Client: The target is small ribosomal subunit protein bS18 from Alphaproteobacteria: MSETTEINPAARRTAVGARRPFYRRRKSCPFSGPNAPKIDYKDVRLLSRFLSERGKIVPSRITAVSAKKQRELAQAIKRARFMALLPYIVG

The starting antibody Fv, numbered sequentially along its heavy (HC) and light (LC) chains, is: VH: QVQLVQSGAEVKKPGSSVKVSCKASGYTFSKYAISWVRQAPGQGLEYLGYILLYVDSKNYNEKFKGRVTITADKSTSTAYMELSSLRSEDTAVYYCARGQRPYYGSDEFAVWGQGTMVTVSS VL: DVVMTQSPLSLPVTLGQPASISCRSSQSLPKNVVLSGLNWFQQRPGQSPRRLIYKVSNRDSGVPDRFSGSGSGTDFTLKISRVEAEDVGVYYCMQDTSNPLTFGQGTKLEIK

Modelled complex:
Amino acid sequence: MSETTEINPAARRTAVGARRPFYRRRKSCPFSGPNAPKIDYKDVRLLSRFLSERGKIVPSRITAVSAKKQRELAQAIKRARFMALLPYIVG
Amino acid sequence: QVQLVQSGAEVKKPGSSVKVSCKASGYTFSKYAISWVRQAPGQGLEYLGYILLYVDSKNYNEKFKGRVTITADKSTSTAYMELSSLRSEDTAVYYCARGQRPYYGSDEFAVWGQGTMVTVSS
Amino acid sequence: DVVMTQSPLSLPVTLGQPASISCRSSQSLPKNVVLSGLNWFQQRPGQSPRRLIYKVSNRDSGVPDRFSGSGSGTDFTLKISRVEAEDVGVYYCMQDTSNPLTFGQGTKLEIK
């Protein structure tokens, strides 16, 4: 997901001419916090939201899932596929 | 074009069962989920459950677990919902719906059938 | 179950004027774009429901741009910038973040 840029100040250059600030969005892990959903291999609807149309787990930079929760998510998806609750591949 | 065509209206007695069909066309039936929703007269929509046809897995709203059975026949591209032990409160229009994404999408309700009125009365 | 409460339940509107429908959830829905599971449906008289908006603000294919969705947390809104005669019907919100999926009770939009 992309963002909007505002003023393009040449004075804001970082490292040797690079100008790609990412300041429009602060994303928090969807599985962190008091009301966060639990990662459960039986919750097929929740797990499927983190899969691309080709069945790959969406990268955490897009989903904002923390490293710890990304590992839990991957394990839950693997288990759901093993139990035939989710498909392995996309046709 | 994608279409879901449901079976006709039914009148049932309390204690009996009803089986509503949902025939799909215009897409590869086995790749998508089919979900079921009902609407009691003058009331909102209520989710019943789904079947993911690609892996033949099912999920039911706990409120209806034990009374609802969702099945499909891939050779006829038809999904079925059977509700048993009918009560007057089950009088409703029953809808099938297809997800937007193949293989998943049980919650997306992108395409709807025309609805099947089921009336439960003595 | 997550309860979805809509207001108003009846919404008479003059042709060409804006309309706004509110949907409130009994639990905060996640703000994460992947989990933002608030959807809007339209049911025209005598027809089956039709999805208008998914994931809070995304218009479904073929939905006019006069329809827009917004909101976060527990409060969500469907707006119609200029009501047309074809917009008559009942509008439902639905959350798909928590099991089971639950719908609001509906808002009947009428032309006055």

Consultant: All structures and outcomes here are computed rather than measured, with each effect drawn from comparing predicted interfaces.

Client: Could N to Y at LC position 99, with L to I at LC position 101, weaken the interaction?

Consultant: Yes, it is predicted to, so the start remains the parent sequence. LC N99 hydrogen-bonds to target D43 and R45, and LC L101 rests against that arginine. The variant cannot be placed reliably, leaving its contacts unknown.

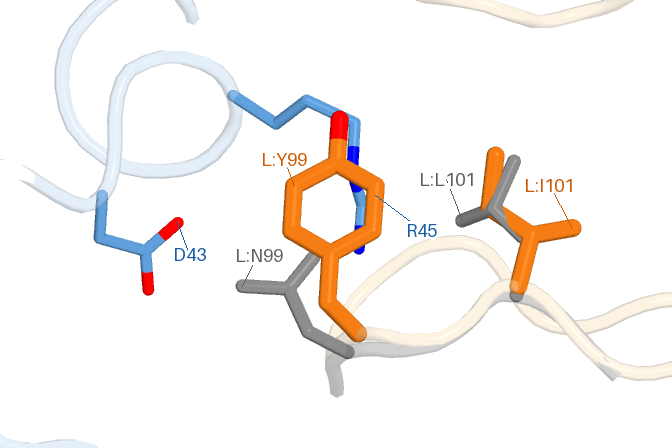
The LC 99 and 101 swaps overlaid on the parent pose near target D43 and R45, with old side chains gray, new ones orange and target residues blue. Each close-up shows one of several predicted models, with close polar atoms joined by dashes; the description keeps to bonds found in a majority of the models.

Client: Judge Y to L at HC position 54, V to Q at HC position 55 and N to E at LC position 99: does binding drop?

Consultant: Yes, predicted binding drops. HC Y54 and V55 together cover target A84, L85 and P87. Polar glutamine may suit that nonpolar patch poorly, but there is no dependable pose to confirm it.

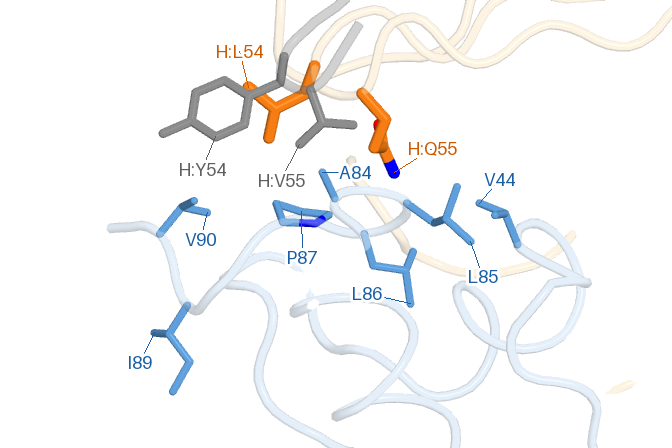
The HC 54 and 55 swaps near target A84, L85 and P87.

Client: Might S to Y at HC position 106, with N to I at LC position 32, bind more poorly?

Consultant: Yes, poorer binding is expected. HC S106 only grazes target R45, while LC N32 meets target P30 and hydrogen-bonds to the T63 backbone. Isoleucine's side chain cannot make that bond, though the variant's placement is uncertain.

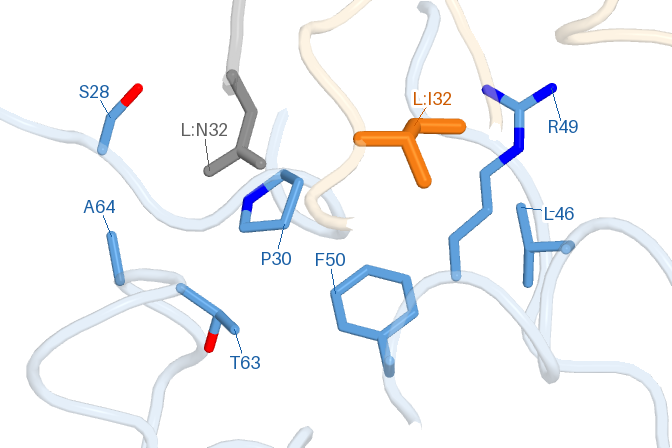
The LC 32 swap overlaid on the parent pose near target P30 and T63.

Client: True or false: Y to W at HC position 50, N to W at LC position 32 and S to D at LC position 98 would favor binding.

Consultant: False; they are predicted to disfavor it. HC Y50 lies against target R45, which LC S98 brushes. The tryptophans may be too bulky beside target R45 and T63, but no trustworthy pose emerges.

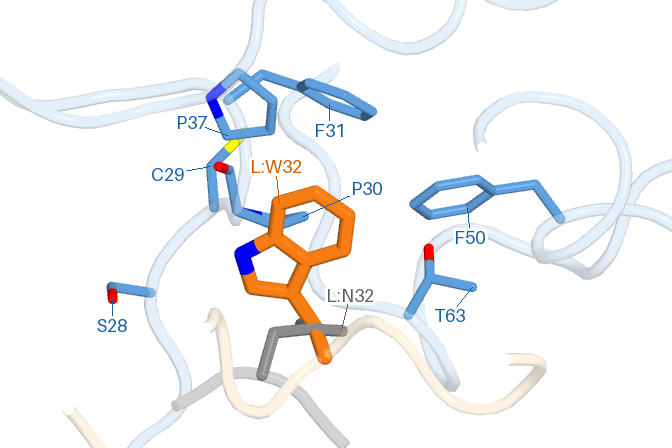
Tryptophan at LC 32 overlaid on the parent pose near target P30, F50 and T63.

Client: True or false: L to R at LC position 35, D to R at LC position 96 and L to I at LC position 101 change binding very little.

Consultant: False; modelled binding deteriorates sharply. LC L35 nestles against target P30, P37 and F50, and LC D96 forms a salt bridge with target R49. The new pose is unresolved, but arginines plausibly spoil both the hydrophobic fit and the charge pairing.

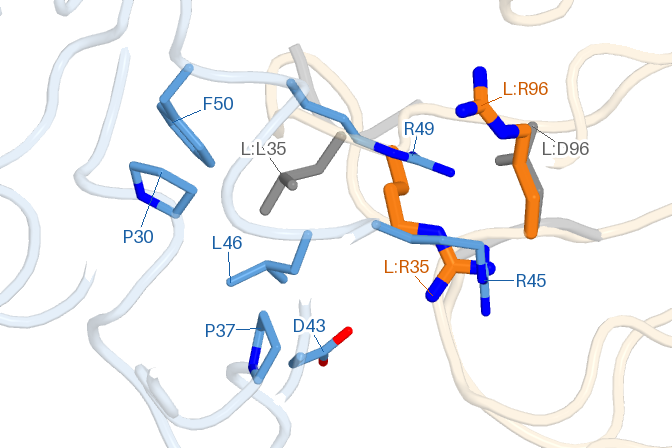
The LC 35 and 96 swaps overlaid on the parent pose near target P30, R49 and F50.

Client: Could G to L at HC position 105, with N to D at LC position 99, weaken the interaction?

Consultant: Unlikely; it is predicted to strengthen, and this becomes the parent sequence. Where glycine has no stable contact, HC L105 packs against target V44 and R45, and its backbone hydrogen-bonds to S48. LC D99 trades hydrogen bonds for a salt bridge with target R45, despite the like charge of D43 nearby. HC Y47 and E108 also engage target R45, while HC D107 loses its bridges to R45 and R49. Surrounding R45 probably helps, though neither swap is tested alone.

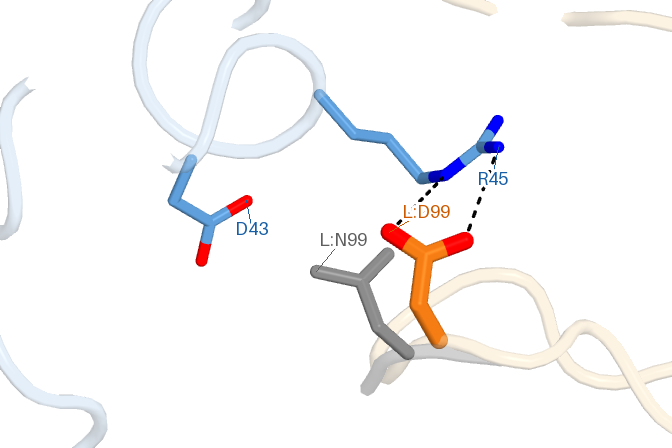
Aspartate replacing LC N99 near target D43 and R45.

Client: Judge V to F at HC position 55, R to Q at HC position 101 and Y to R at HC position 104: does binding drop?

Consultant: Yes, predicted binding drops steeply. HC Q101 loses arginine's hydrogen bonds to the target backbone at S48 and L51. HC R104 bonds to the target backbone at S52 and E53 but gives up P87, as does HC Y54. HC F55 covers more of target A84 through P87, apparently without compensating.

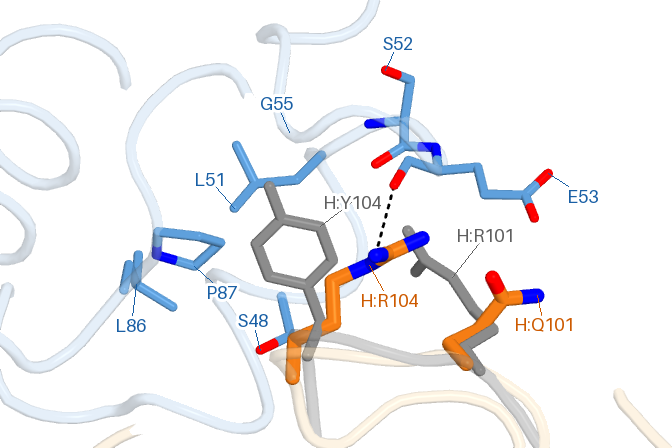
The HC 101 and 104 swaps near target S48, L51, E53 and P87.

Client: Might R to G at HC position 101, L to F at HC position 105 and K to E at LC position 31 bind more poorly?

Consultant: Yes, poorer binding is expected. The pose shifts: HC F105 leaves target V44 and R45 for R19, R20 and P21, and the LC E31 backbone reaches target R26. Losing the HC R101 hydrogen bonds may let the binder slide.

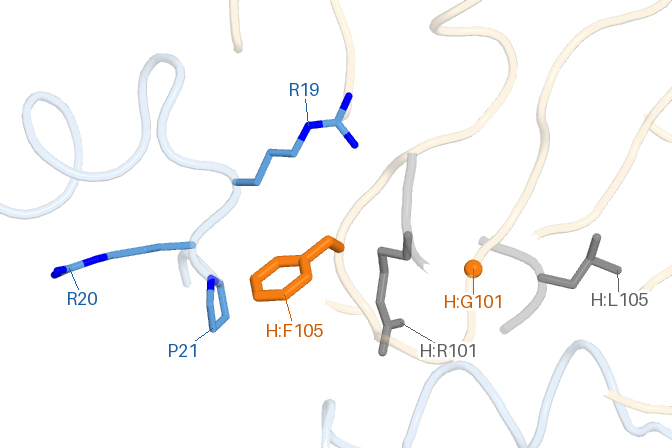
The HC 101 and 105 swaps near target R19, R20 and P21, with the parent overlaid on the new pose.

Client: True or false: R to F at HC position 101, with E to W at HC position 108, would favor binding.

Consultant: False; the prediction disfavors it. In a different pose, HC F101 has no lasting contact, and HC W108 touches target R45 without glutamate's salt bridge. Aromatic bulk seems a poor substitute for these polar links.

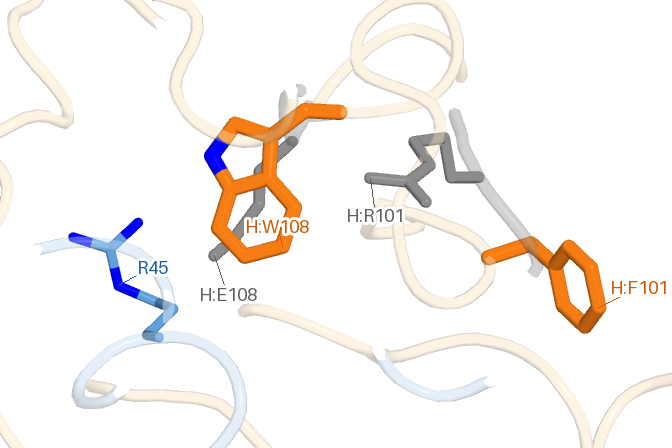
The HC 101 and 108 swaps with target R45, the parent overlaid on the new pose.

Client: True or false: L to P at HC position 53, V to I at LC position 34 and T to L at LC position 97 change binding very little.

Consultant: False; computed binding improves, and all three carry forward. LC V34 only skims target R49 in the parent sequence, whereas I34 packs against target R49, F50 and T63 and bonds to R49 through its backbone. The extra carbon may fill that surface better. HC P53 stays off the target and LC L97 remains peripheral, but either could contribute.

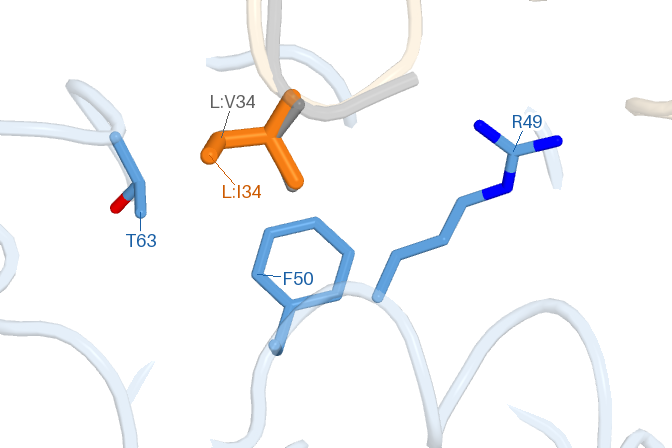
The LC 34 swap near target R49, F50 and T63.

Client: Could R to S at HC position 101, V to Y at LC position 33 and L to I at LC position 101 weaken the interaction?

Consultant: Yes, it is predicted to weaken greatly. HC S101 loses the bonds to target S48 and L51, and the binder docks differently. LC position 33 moves from the edge of target K27 to L51, P87 and I89, while LC I101 still meets target R45. Again, the missing arginine may matter.

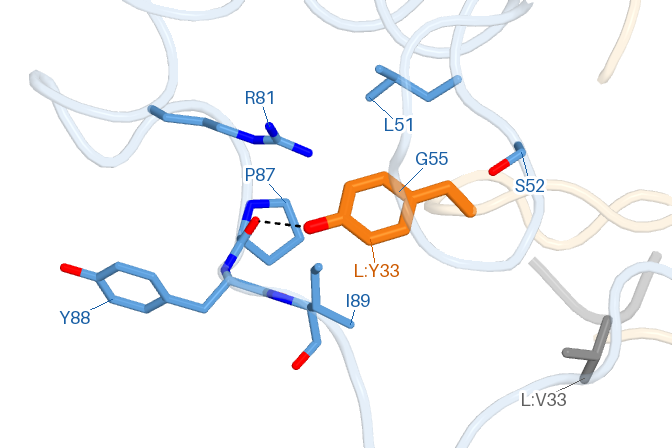
The LC 33 swap near target L51, P87 and I89, with the parent overlaid on the new pose.

Client: Judge A to D at HC position 110, with K to N at LC position 31: does binding drop?

Consultant: Yes, modelled binding falls a long way. The pose shifts, parting HC V55 from target A84 and HC S57 from target L85. Neither swapped position holds the target before or after, so direct contacts do not explain why.

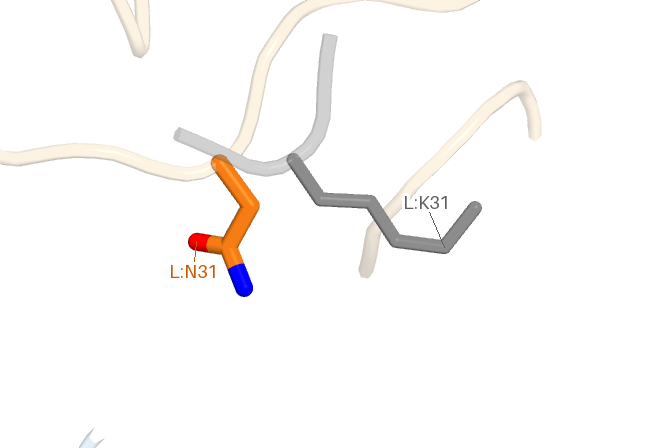
The LC 31 swap, with the parent overlaid on the new pose and no target residue close enough to draw.

Client: Might S to V at HC position 57, L to G at LC position 35 and L to Y at LC position 97 bind more poorly?

Consultant: Yes, much poorer binding is expected. LC G35 has no side chain to cover target P30, P37 and F50, probably a costly loss. LC Y97 settles against target R49, but the shifted pose takes HC V57 off target L85, and HC Y54 and V55 off target P87.

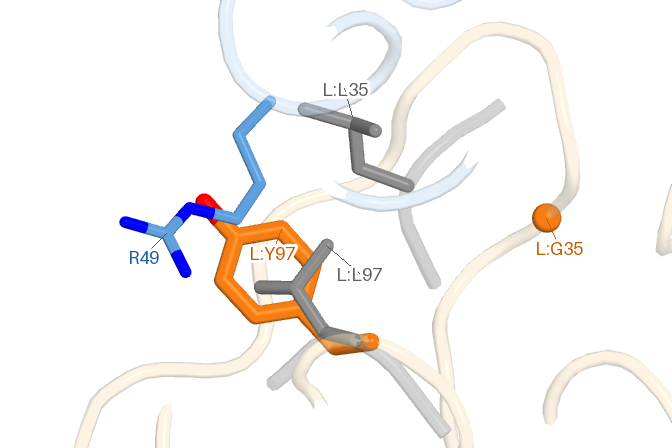
The LC 35 and 97 swaps with target R49, the parent overlaid on the new pose.

Client: True or false: Y to R at HC position 50, Y to N at HC position 103 and Y to R at HC position 104 would favor binding.

Consultant: False; predicted binding suffers. The pose changes, and HC positions 103 and 104 lose their hold on target S48, L51 and P87, perhaps for want of aromatic rings. HC R50 also brings positive charge beside target R45, inviting repulsion.

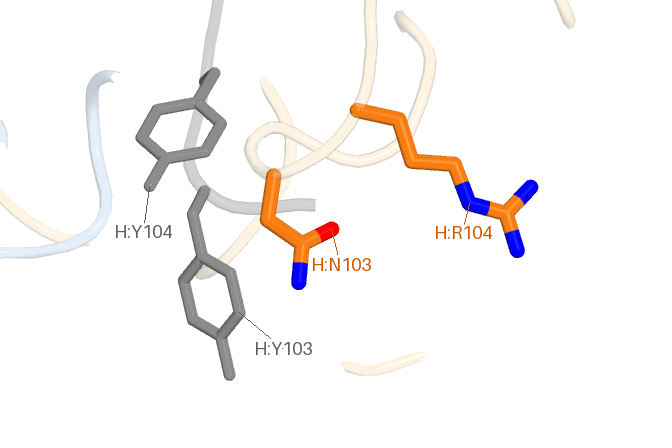
The HC 103 and 104 swaps, with the parent overlaid on the new pose and no target residue within drawing range.

Client: True or false: L to V at HC position 105, with N to Y at LC position 32, changes binding very little.

Consultant: False; computed binding deteriorates. The shorter HC V105 keeps target V44 and S48 but misses R45. LC Y32 hydrogen-bonds to target S28 instead of T63, and contacts with target A84, L85 and R49 slip elsewhere. Either swap could be responsible.

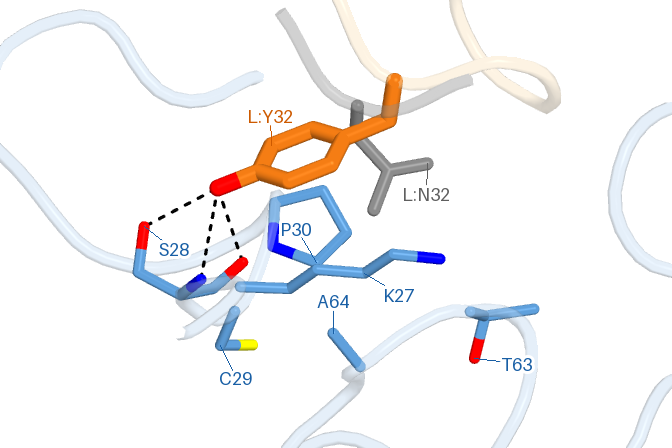
Tyrosine replacing LC N32 near target S28, P30 and T63.

Client: Could K to N at LC position 31, G to P at LC position 37 and D to A at LC position 60 weaken the interaction?

Consultant: Unlikely; it is expected to strengthen, and all three are kept. LC N31 now grazes target R25, LC P37 brushes target R49 as glycine does, and LC A60 stays clear. Nearby, LC V33, I34 and L35 gain target T63, P30 and L46 respectively, while LC N32 loses its contacts and LC I34 its backbone bond. Proline may reshape the loop. The same LC 31 swap accompanies a large loss in round twelve, which casts suspicion on HC D110 there.

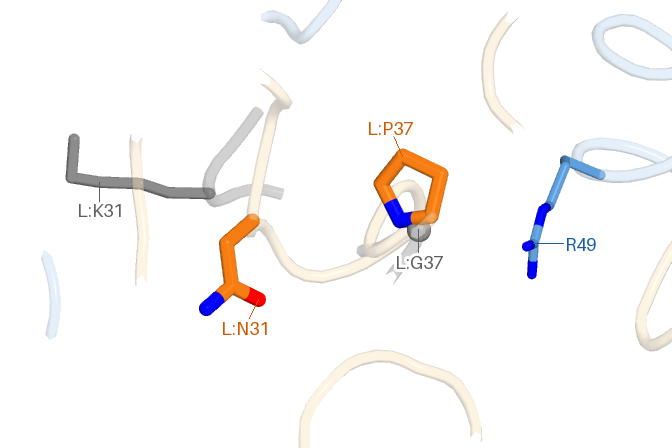
The LC 31 and 37 swaps with target R49.

Client: Which design is best overall?

Consultant: That last one is predicted to bind far better than the start, with moderate confidence in its interface: VH: QVQLVQSGAEVKKPGSSVKVSCKASGYTFSKYAISWVRQAPGQGLEYLGYILPYVDSKNYNEKFKGRVTITADKSTSTAYMELSSLRSEDTAVYYCARGQRPYYLSDEFAVWGQGTMVTVSS VL: DVVMTQSPLSLPVTLGQPASISCRSSQSLPNNVILSPLNWFQQRPGQSPRRLIYKVSNRASGVPDRFSGSGSGTDFTLKISRVEAEDVGVYYCMQDLSDPLTFGQGTKLEIK

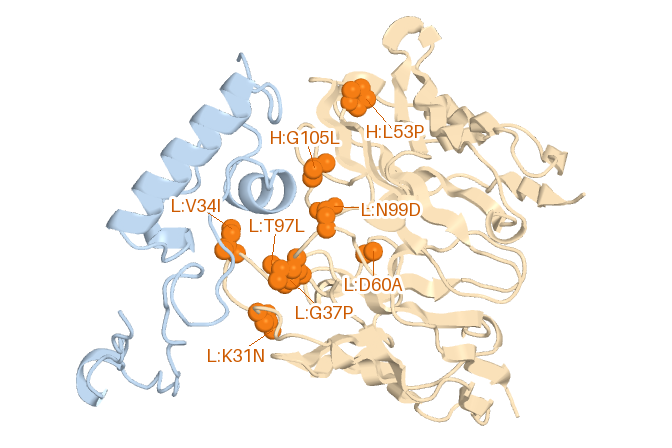
The final complex, with the target pale blue, the binder pale orange and side chains differing from the start as orange spheres.

Client: What does this target want from a binder?

Consultant: The predictions favor acids facing its arginines: LC D99 and HC E108 at target R45, and LC D96 at target R49. They favor sizeable aliphatic side chains, with HC L105 on target V44 and R45, and LC I34 and L35 around target P30 and F50. Target P87 suits the rings of HC Y54, Y103 and Y104, alongside HC V55. HC R101 reaches the target backbone at S48 and L51, and every round replacing it fares worse.

They argue against adding positive charge near target R45 or R49, shrinking or charging LC L35, and putting arginine at HC 104 or bulky residues at LC 32. Since every round combines swaps, these single-position preferences remain inferences.